# Heavy- and Light-Chain Contacts on a DUF222 Domain-Containing Protein

The target was a DUF222 domain-containing protein from Actinophytocola.

Target sequence: MSVGNGMGELCGEAEFAELVTAMVNEAAPRLFAVVQELGERVDGRIAAWGMAFEDRADVVCDGATLLGVRSPECACRLLGRDPDVTARLVWVESPPVS

Starting antibody Fv, with heavy chain HC and light chain LC, each numbered sequentially: VH: QVQLKESGPGLVAPSQSLSITCTVSGFSLKDDFVNWVRQPPGKGLEWLGMIRSSGYTSYNSALKSRLSISKDNSKSQVFLKMNSLHTDDTARYYCARDFLMSLDYWGQGTTLTVSS VL: DIQMTQSPASLSASVGETVTITCRASGNIDDFLAWYQQKQGKSPQLLVYYASNLADGVPSRFSGSGSGTQYSLKINSLQPEDFGSYYCQHDDGDVSTFGGGTKLEIK

Here is the predicted structure of the unmutated complex.
């Protein structure tokens, strides 16, 4: 979604801020982390952060940016290959809506 | 700086055993996986197996009965052993670091010739 | 087991041309595919991981694409240093398989 008409202001500043905020909230990806659990609840670390879109995810981990991962679960496969490590998908809770 | 270096016997008779050592630096075997790959003269790459940071191993199913991969974390060394050598095992043998199911750093390789 | 069929086996091209190398898997591999370049007498070098992500230091004229069972490596505006052999590789998290390779030669 775009705002503005190219010839002048779409609306006042407060109304514009509301429109842009609504656009961002509607389009926002979901934030998640991949957590590596060592053993059976012995220890854990955040191995990657990701943004989940409708049909893909973009992921940042140590030494790499992975663009266009098919799903957050694919990131867990990449980060949970050792039998001693369980990769967990953990979604960041959204702020309360008003 | 990440480096891997293979060392092996060079020439071995058929039916004997191969032992190749991969010495790594710039990363810890406690944290990263290492793979073995070979390349016969004038031919393509063939994956042999890998050892995970935990010590768990995986092998090429066609060669599994003859292969053994082990490591010594304190010496930063990975070992490839292969039994019952054939002349078809003549190849350049590489070790490589695993990076997200890909191999981002490779050793220079060491040539094995299996000949009478 | 997943088999990787790479084509063409060899390819001749001139500097400045654009070429495409393909790799077909016998079943869905979910983008777990990498591309390597091997220059004559040298070790392989990673070009692309997870189907489309360029490794550090790889020129942007290289690109990987594809999905499911069909994947491609595209090289735009070939340079003299791009001639050599190219391999695809699938890793399922446990075992790995290479394609047969493509030799890219100067026309």
């Amino acid at each position: 979604m775009s705002v503005g008409n190219g010839m002048g202001e779409l609306c006042g500043e407060a109304e514009f801020a509301e429109l842009v905020t609504a656009m961002v909230n509607e389009a926002a990806p979901r934030l998640f982390a991949v957590v590596q659990e060592l053993g059976e609840r012995v220890d854990g670390r955040i191995a990657a952060w990701g943004m989940a879109f409708e049909d893909r995810a973009d992921v940042v981990c140590d030494g790499a940016t992975l663009l266009g991962v098919r799903s957050p679960e694919c990131a867990c496969r990449l980060l949970g290959r050792d039998p001693d490590v369980t990769a967990r998908l953990v979604w960041v809770e959204s702020p309360p809506v008003s | 700086q990440v480096q891997l270096k293979e060392s092996g016997p060079g020439l071995v008779a058929p039916s004997q055993s191969l032992s190749i050592t991969c010495t790594v630096s710039g990363f810890s075997l406690k944290d990263d996986f290492v793979n073995w790959v070979r390349q016969p003269p004038g031919k393509g790459l063939e994956w042999l197996g890998m050892i995970r940071s935990s010590g768990y191993t995986s092998y090429n199913s066609a060669l599994k009965s003859r292969l053994s991969i082990s490591k010594d974390n304190s010496k930063s060394q990975v070992f490839l052993k292969m039994n019952s050598l054939h002349t078809d095992d003549t190849a350049r043998y590489y070790c490589a670091r695993d990076f997200l199911m890909s191999l981002d750093y490779w050793g220079q390789g060491t040539t094995l010739t299996v000949s009478s | 087991d997943i088999q990787m069929t790479q084509s063409p086996a060899s390819l001749s091209a001139s500097v400045g041309e654009t070429v495409t190398i393909t790799c077909r898997a016998s079943g869905n591999i979910d983008d777990f595919l990498a591309w390597y370049q091997q220059k004559q007498g040298k070790s392989p070098q990673l070009l692309v991981y997870y189907a489309s992500n360029l490794a550090d230091g790889v020129p942007s004229r290289f690109s990987g694409s594809g999905s499911g069972t069909q994947y491609s490596l595209k090289i735009n505006s070939l340079q003299p240093e791009d001639f050599g052999s190219y391999y695809c590789q699938h890793d399922d998290g446990d075992v790995s398989t290479f394609g047969g390779g493509t030799k890219l030669e100067i026309k």

The structures and the binding outcomes alike were computed, not measured.

## CDR-H2 and the buried light-chain core

Trial 1 made the replacement M50W in CDR-H2 of HC. The M50W variant was predicted to bind the target worse than the baseline, which at this point was the starting design, so the baseline stayed as it was. HC M50 had only grazed target R81, whereas W50 lay firmly against it. The contacts therefore do not explain the loss: the new side chain touched the target more, not less. One possibility is that the much larger aromatic ring was hard to accommodate at this position.

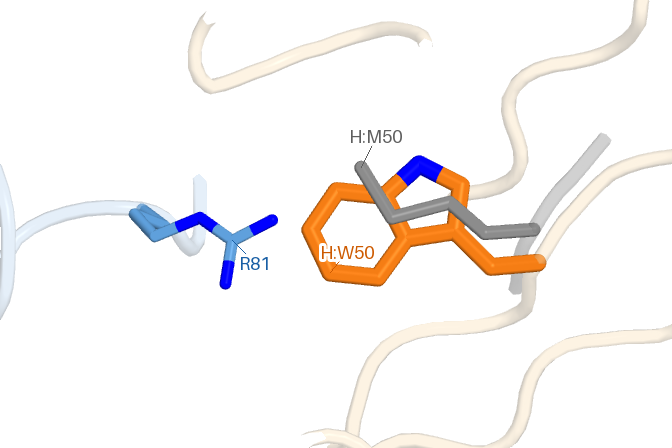
HC M50W beside target R81, with the old side chain in gray, the new one in orange and the target residue in blue. Each close-up shows one of several predicted models, with close polar atoms joined by dashes; the discussion ignores those that don't recur across predictions.

Trial 2 made the replacement L33V in CDR-L1 of LC. It seemed from the prediction that the L33V variant would bind the target about as strongly as the baseline, and the change was not carried forward. Neither L33 nor V33 made a steady contact with the target. Both are uncharged, hydrophobic side chains, and V is only slightly smaller. The exchange probably mattered little because it kept the same chemistry at a position away from the target.

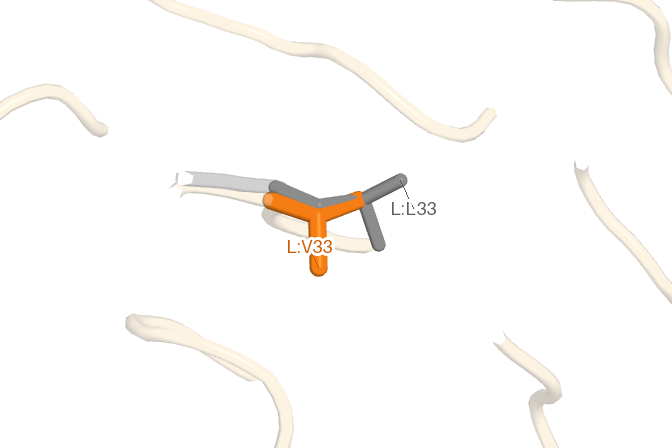
LC L33V, with no target residue close enough to be drawn.

Trial 3 made the replacement S54R in CDR-H2 of HC. The modeled complex suggested that S54R, versus the baseline, did not change binding to the target appreciably, and the baseline kept S54. That serine had hydrogen-bonded to target D82, in part through its own backbone. R54 gave up those bonds but formed a salt bridge with target D84 and lay against L38, D82 and D84 of the target. Nearby, HC Y56 gained a hydrogen bond to D84. The new attraction between opposite charges may have compensated for the lost hydrogen bonds.

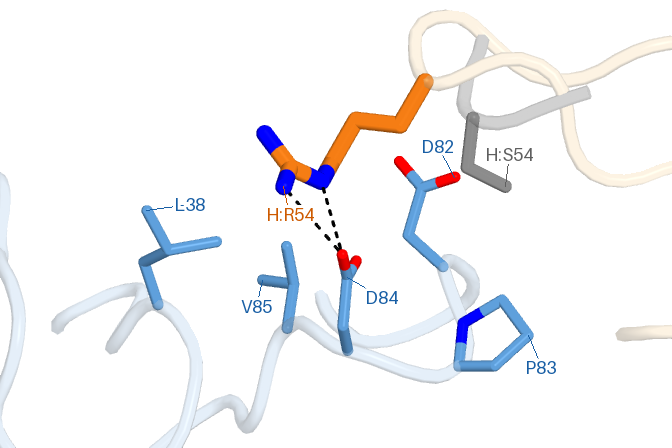
HC S54R near target residues L38, D82, P83, D84 and V85.

## The light-chain framework and CDR-H2

Trial 4 made the replacement Y49K, at a framework position of LC that touches the target. The interaction between the target and the Y49K variant was predicted to benefit, and K49 was carried into the new baseline. Y49 had used its side chain to hydrogen-bond to the backbone of target T65 while resting against L66. K49 kept the contact with L66 but lost the hydrogen bond. On HC, F99 picked up a contact with target G63, and L100 let go of L66. These changes do not account for the improvement, since a bond was lost and the contacts gained were modest.

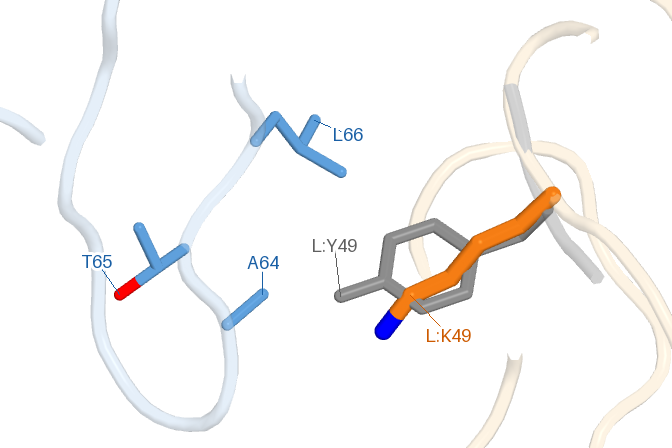
LC Y49K near target residues A64, T65 and L66.

Trial 5 returned to CDR-H2 of HC with the replacement S54V. For S54V, predicted binding to the target was lower than for the baseline, so S54 was retained. The hydrogen bonds between S54 and target D82 disappeared, and V54 simply lay against D82 and P83. Valine has a nonpolar side chain, which offers an acidic residue neither a hydrogen bond nor a charge. That is a likely reason for the loss, and it agrees with trial 3, where an arginine at this position found an acidic partner of its own.

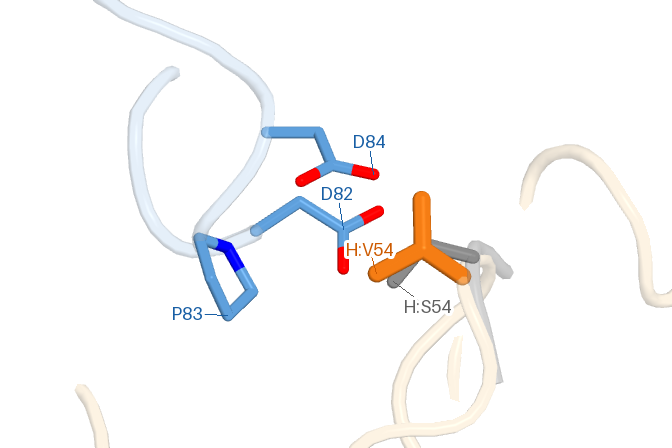
HC S54V near target residues D82, P83 and D84.

## CDR-H3 and its neighbors

Trial 6 made the replacement L100G in CDR-H3 of HC. The L100G variant was predicted to bind the target worse than the baseline, which kept L100. The leucine had rested against target L78 and L79; G100 made only slight contact with L78 and R81. Elsewhere, HC F99 lost G63, LC K49 moved from L66 to L67, and LC N53 lost its hydrogen bond to the backbone of L67. LC Y50 gained contacts with G68 and C74. Glycine has no side chain beyond a hydrogen, so the loss of hydrophobic contact probably outweighed those gains.

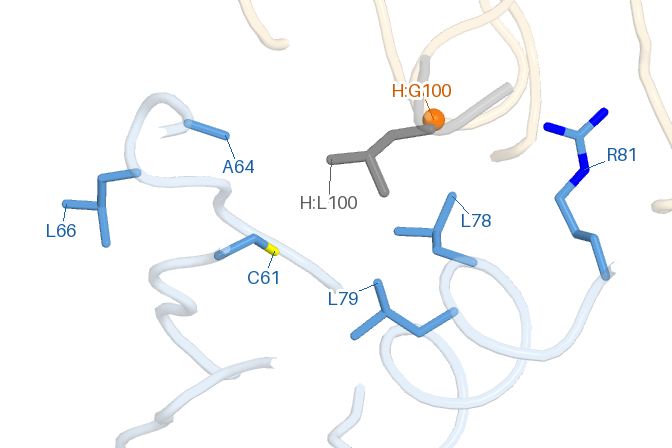
HC L100G near target residues C61, A64, L66, L78, L79 and R81.

Trial 7 made the replacement V34I in CDR-H1 of HC. It seemed from the prediction that the V34I variant would bind the target about as strongly as the baseline, which was left unchanged. Neither side chain had a steady contact with the target, and no other contact was recorded as shifting. Isoleucine is slightly larger than valine but equally hydrophobic, so a near-neutral result was plausible.

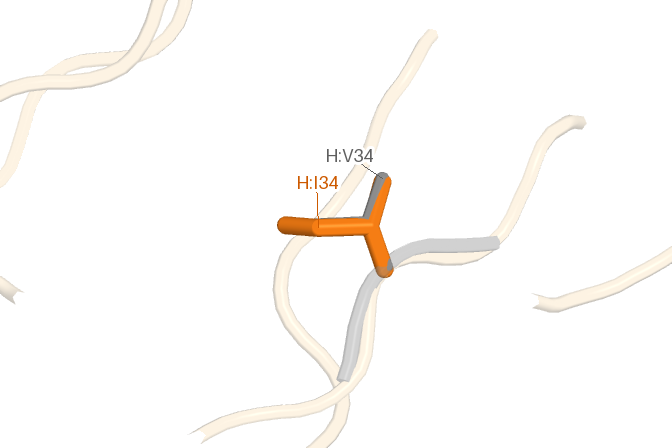
HC V34I, with no target residue close enough to be drawn.

Trial 8 made the replacement D98Q in CDR-H3 of HC. The modeled complex suggested that D98Q, versus the baseline, greatly loosened binding to the target, and D98 was kept. The aspartate had formed a salt bridge with target R81; Q98 made only a faint contact with that arginine. HC L100 gained contacts with C61 and L66, while HC F99 lost G63. Glutamine is polar but uncharged, so the loss of the negative charge facing R81 probably contributed to the large drop.

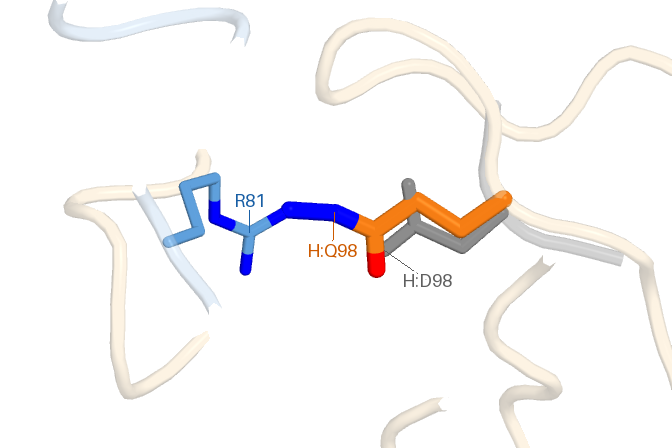
HC D98Q beside target R81.

## CDR-H2 and CDR-L1

Trial 9 made the replacement S53Y in CDR-H2 of HC. The interaction between the target and the S53Y variant was predicted to be largely unaffected, and the baseline kept S53. The serine had hydrogen-bonded to target D82. Y53 lost that bond but lay against both D82 and V85. The broader contact surface of the tyrosine may have made up for the missing hydrogen bond, leaving the balance about even.

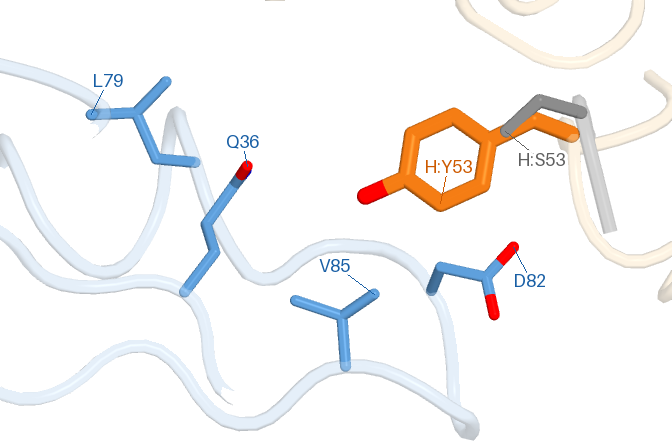
HC S53Y near target residues Q36, L79, D82 and V85.

Trial 10 made the replacement F32W in CDR-L1 of LC. For F32W, predicted binding to the target was lower than for the baseline, so F32 remained. The phenylalanine had rested against target C74, R77 and L78. W32 kept C74 and L78 but lost R77, and the neighboring LC D30 lost its salt bridge with that same arginine. HC F99 also lost G63. A new hydrogen bond from the backbone of LC G93 to R81 did not appear to offset this. The larger tryptophan ring may have disturbed the contacts around R77, although both side chains are aromatic.

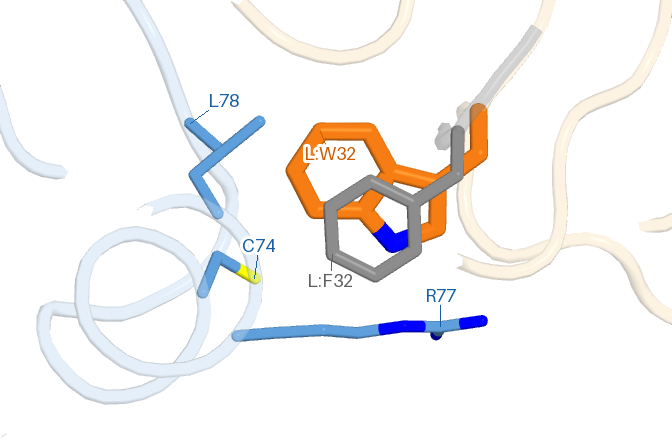
LC F32W near target residues C74, R77 and L78.

## CDR-H3 and CDR-H1 around target R81

Trial 11 made the replacement M101Y in CDR-H3 of HC. The M101Y variant was predicted to bind the target far worse than the baseline, and M101 was retained. The methionine had lain against target L78 and R81. Y101 kept both, added R77, and used its side chain to hydrogen-bond to the backbone of R77. The only contact recorded as lost was between LC F32 and C74. The contacts at this position thus improved on paper while predicted binding fell sharply, and they do not explain the result.

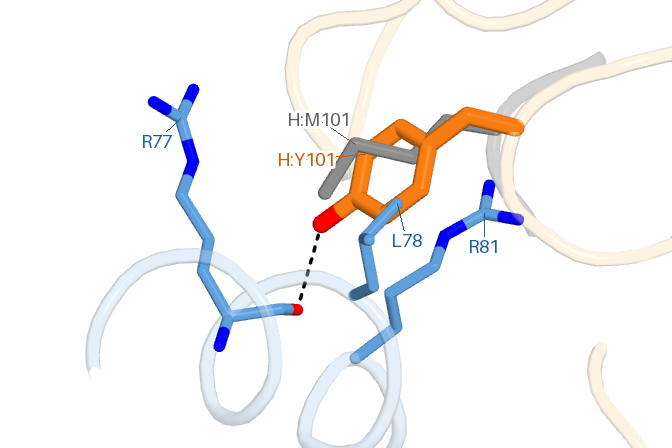
HC M101Y near target residues R77, L78 and R81.

Trial 12 returned to CDR-H3 of HC with the replacement D98W. It seemed from the prediction that the D98W variant would bind the target much less strongly than the baseline, which again kept D98. The salt bridge with target R81 was gone, and W98 rested against G80 instead. The disruption spread: HC F33 lost its contact with R81, LC D91 lost its own salt bridge with R81, and HC F99 lost G63. HC L100 gained C61 and L66, and LC D31 gained a packing contact with R70. As with glutamine, the missing negative charge probably contributed.

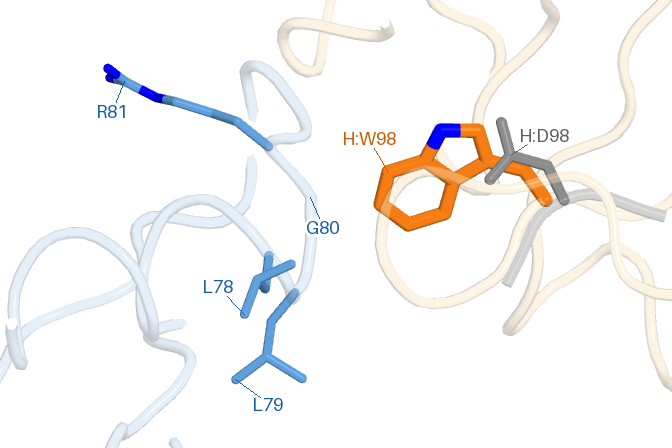
HC D98W near target residues L78, L79, G80 and R81.

Trial 13 made the replacement F33R in CDR-H1 of HC. The modeled complex suggested that F33R, versus the baseline, greatly loosened binding to the target, so F33 stayed. The phenylalanine had lain against target R81 and D82. R33 still touched R81, but now brought a positive charge close to another positive charge, and its contact with D82 was lost. HC L100 gained C61 and L66. Repulsion between the like charges is a likely contributor to the large loss.

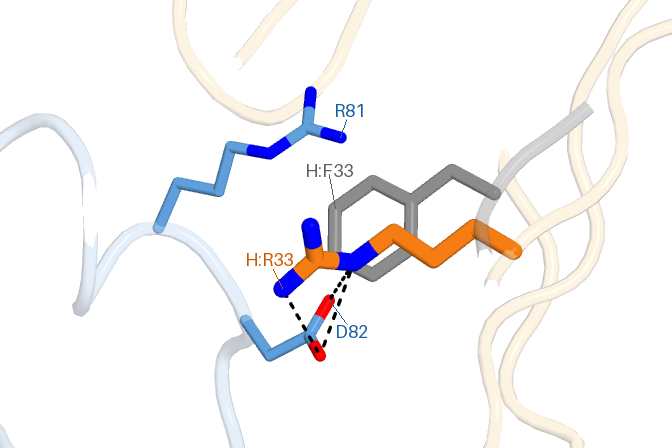
HC F33R near target residues R81 and D82.

## CDR-L2 and the adjoining light-chain framework

Trial 14 made the replacement N53V in CDR-L2 of LC. The interaction between the target and the N53V variant was predicted to suffer, and N53 was kept. The asparagine had rested against target L66 and used its side chain to hydrogen-bond to the backbone of L67. V53 merely skimmed L67. LC K49 lost L66 and HC S53 lost its hydrogen bond to D82, while HC Y56 gained a hydrogen bond to D84 and LC Y50 gained a contact with G68. Valine's nonpolar side chain could not replace the lost hydrogen bond, which probably contributed to the decline.

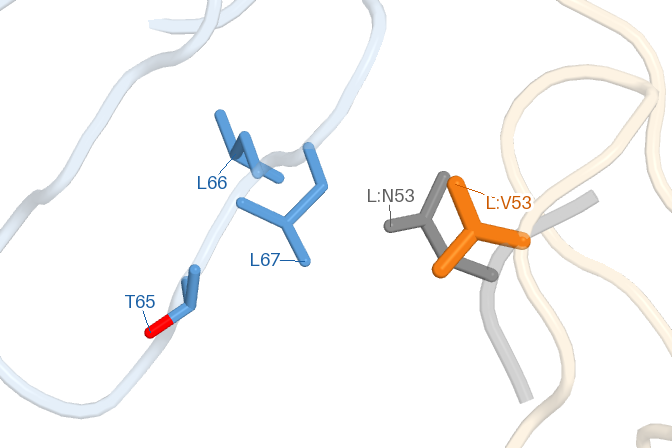
LC N53V near target residues T65, L66 and L67.

Trial 15 made the replacement Y50Q in CDR-L2 of LC. For Y50Q, predicted binding to the target was higher than for the baseline, and Q50 joined K49 in the new baseline. Y50 had rested against target V69 and L78, with a side-chain hydrogen bond to the backbone of R70. Q50 kept L78, exchanged V69 for L67, and lost the hydrogen bond. Around it, LC K49 moved from L66 to L67, LC N53 gained a packing contact with L67 but lost the hydrogen bond to its backbone, and LC D31 came to lie against R70. HC F99 lost G63. This mixture of gains and losses does not clearly explain the improvement.

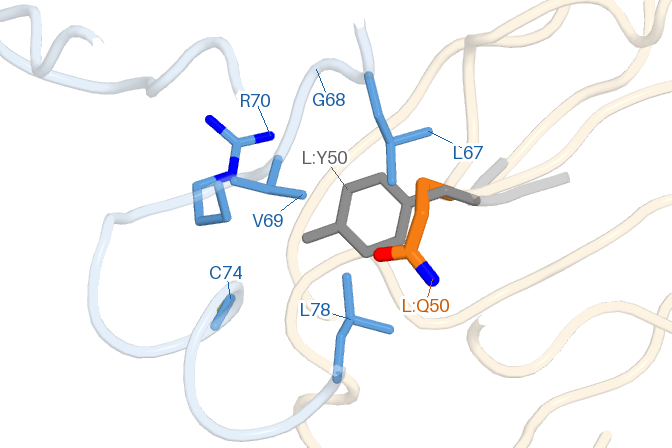
LC Y50Q near target residues L67, G68, V69, R70, C74 and L78.

Trial 16 returned to the LC framework with the replacement K49R. The K49R variant was predicted to bind the target worse than the baseline, so K49 was retained. K49 had rested against target L67, whereas R49 lay against L66. HC L100 exchanged L79 for C61 and L66, HC F99 regained G63, and on LC, D30 lost C74 and D31 lost its packing against R70. Lysine and arginine are both positively charged, so charge alone cannot account for the preference. The bulkier arginine may have fitted less well among these neighbors.

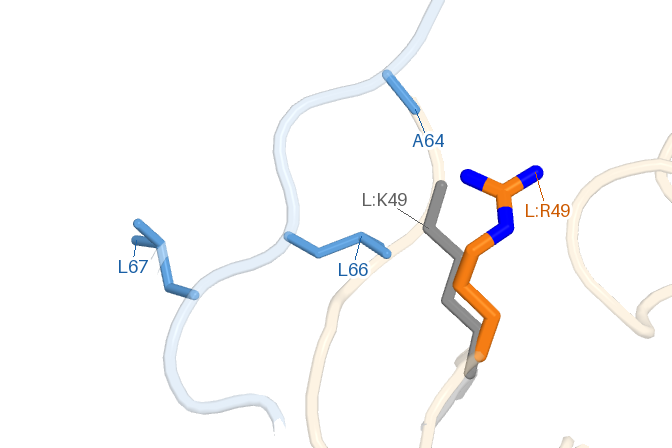
LC K49R near target residues A64, L66 and L67.

## The acidic positions of CDR-L1 and CDR-H3

Trial 17 made the replacement D31G in CDR-L1 of LC. It seemed from the prediction that the D31G variant would bind the target less strongly than the baseline, which kept D31. The aspartate had lain against target R70 and formed a salt bridge with it; G31 had no steady contact with the target. LC K49 and Q50 moved from L67 to L66, LC N53 lost its hydrogen bond to the backbone of G68, and HC F99 gained G63. Losing the negative charge opposite R70 probably contributed to the decline.

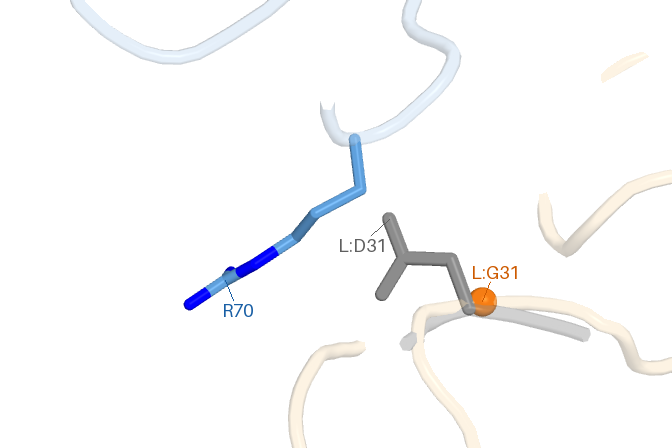
LC D31G beside target R70.

Trial 18 made the replacement D98E in CDR-H3 of HC. The modeled complex suggested that D98E, versus the baseline, greatly loosened binding to the target, and D98 was kept. The aspartate had formed its salt bridge with target R81, but the placement of E98 was too uncertain for its contacts to be read. Glutamate carries the same charge on a side chain one carbon longer, so a negative charge was evidently not sufficient in the model. The extra length may have been the difficulty.

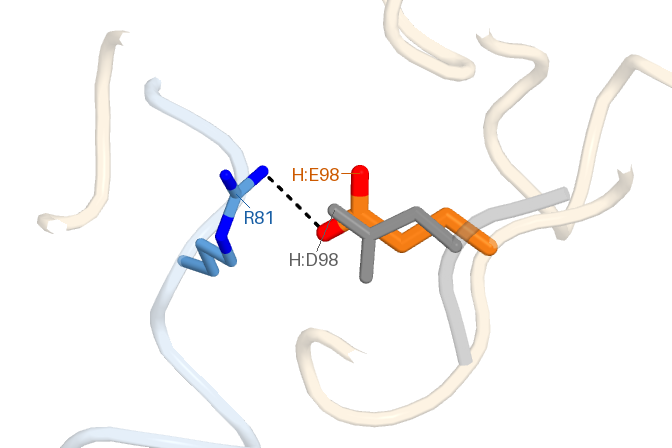
HC D98E beside target R81.

## The overall best design

The best design carried LC Y49K+Y50Q and was predicted to bind far better than the starting design.

Best design sequence: VH: QVQLKESGPGLVAPSQSLSITCTVSGFSLKDDFVNWVRQPPGKGLEWLGMIRSSGYTSYNSALKSRLSISKDNSKSQVFLKMNSLHTDDTARYYCARDFLMSLDYWGQGTTLTVSS VL: DIQMTQSPASLSASVGETVTITCRASGNIDDFLAWYQQKQGKSPQLLVKQASNLADGVPSRFSGSGSGTQYSLKINSLQPEDFGSYYCQHDDGDVSTFGGGTKLEIK

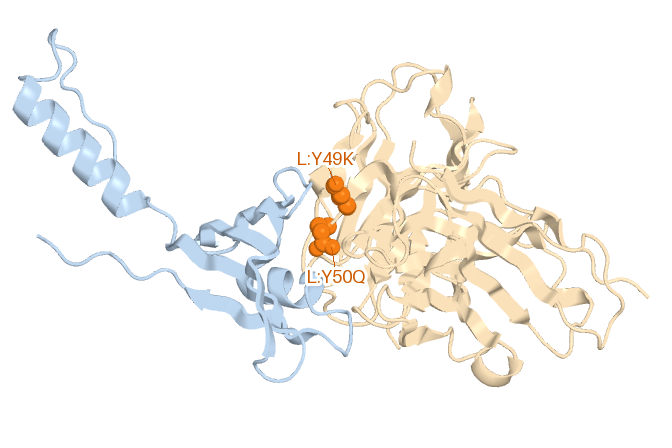
The whole complex of the best design, with the target in pale blue, the binder in pale orange and the side chains that differ from the start as orange spheres.

## What this target wants from a binder

The predictions favored acidic side chains facing the target's arginines. HC D98 paired with R81, and every substitute tried there, whether neutral, aromatic or acidic but longer, was predicted to be far worse. This position seemed to want aspartate itself. LC D31 paired with R70 and was preferred over glycine. LC D30 and D91 formed salt bridges with R77 and R81, but neither was replaced, so their importance is inferred from contacts alone.

Around those charges, the predictions favored hydrophobic side chains of suitable size: HC F33 against R81 and D82, HC L100 against L78 and L79, HC M101 against L78 and R81, and LC F32 against C74, R77 and L78. Adding bulk was unreliable. Tryptophan at LC 32 or HC 50 and tyrosine at HC 101 were all predicted to be worse, even where they touched more of the target.

Facing the acidic stretch at D82 and D84, HC position 54 favored a side chain that could hydrogen-bond or carry a positive charge; serine and arginine were about equal, and valine was worse. HC position 53 tolerated either serine or tyrosine. At LC position 53, asparagine was preferred over valine.

LC positions 49 and 50 gave the predicted gains, with lysine and glutamine respectively. Lysine was preferred over both tyrosine and arginine, though the arginine comparison was made with Q50 already present. Glutamine was tried only alongside K49, so its effect without that lysine is unknown, and the contacts explain neither gain well.

The predictions advised against placing a positive charge at HC 33 beside R81, removing the side chain at HC 100, or altering HC D98. Small hydrophobic exchanges at HC 34 and LC 33, away from the target, made little predicted difference.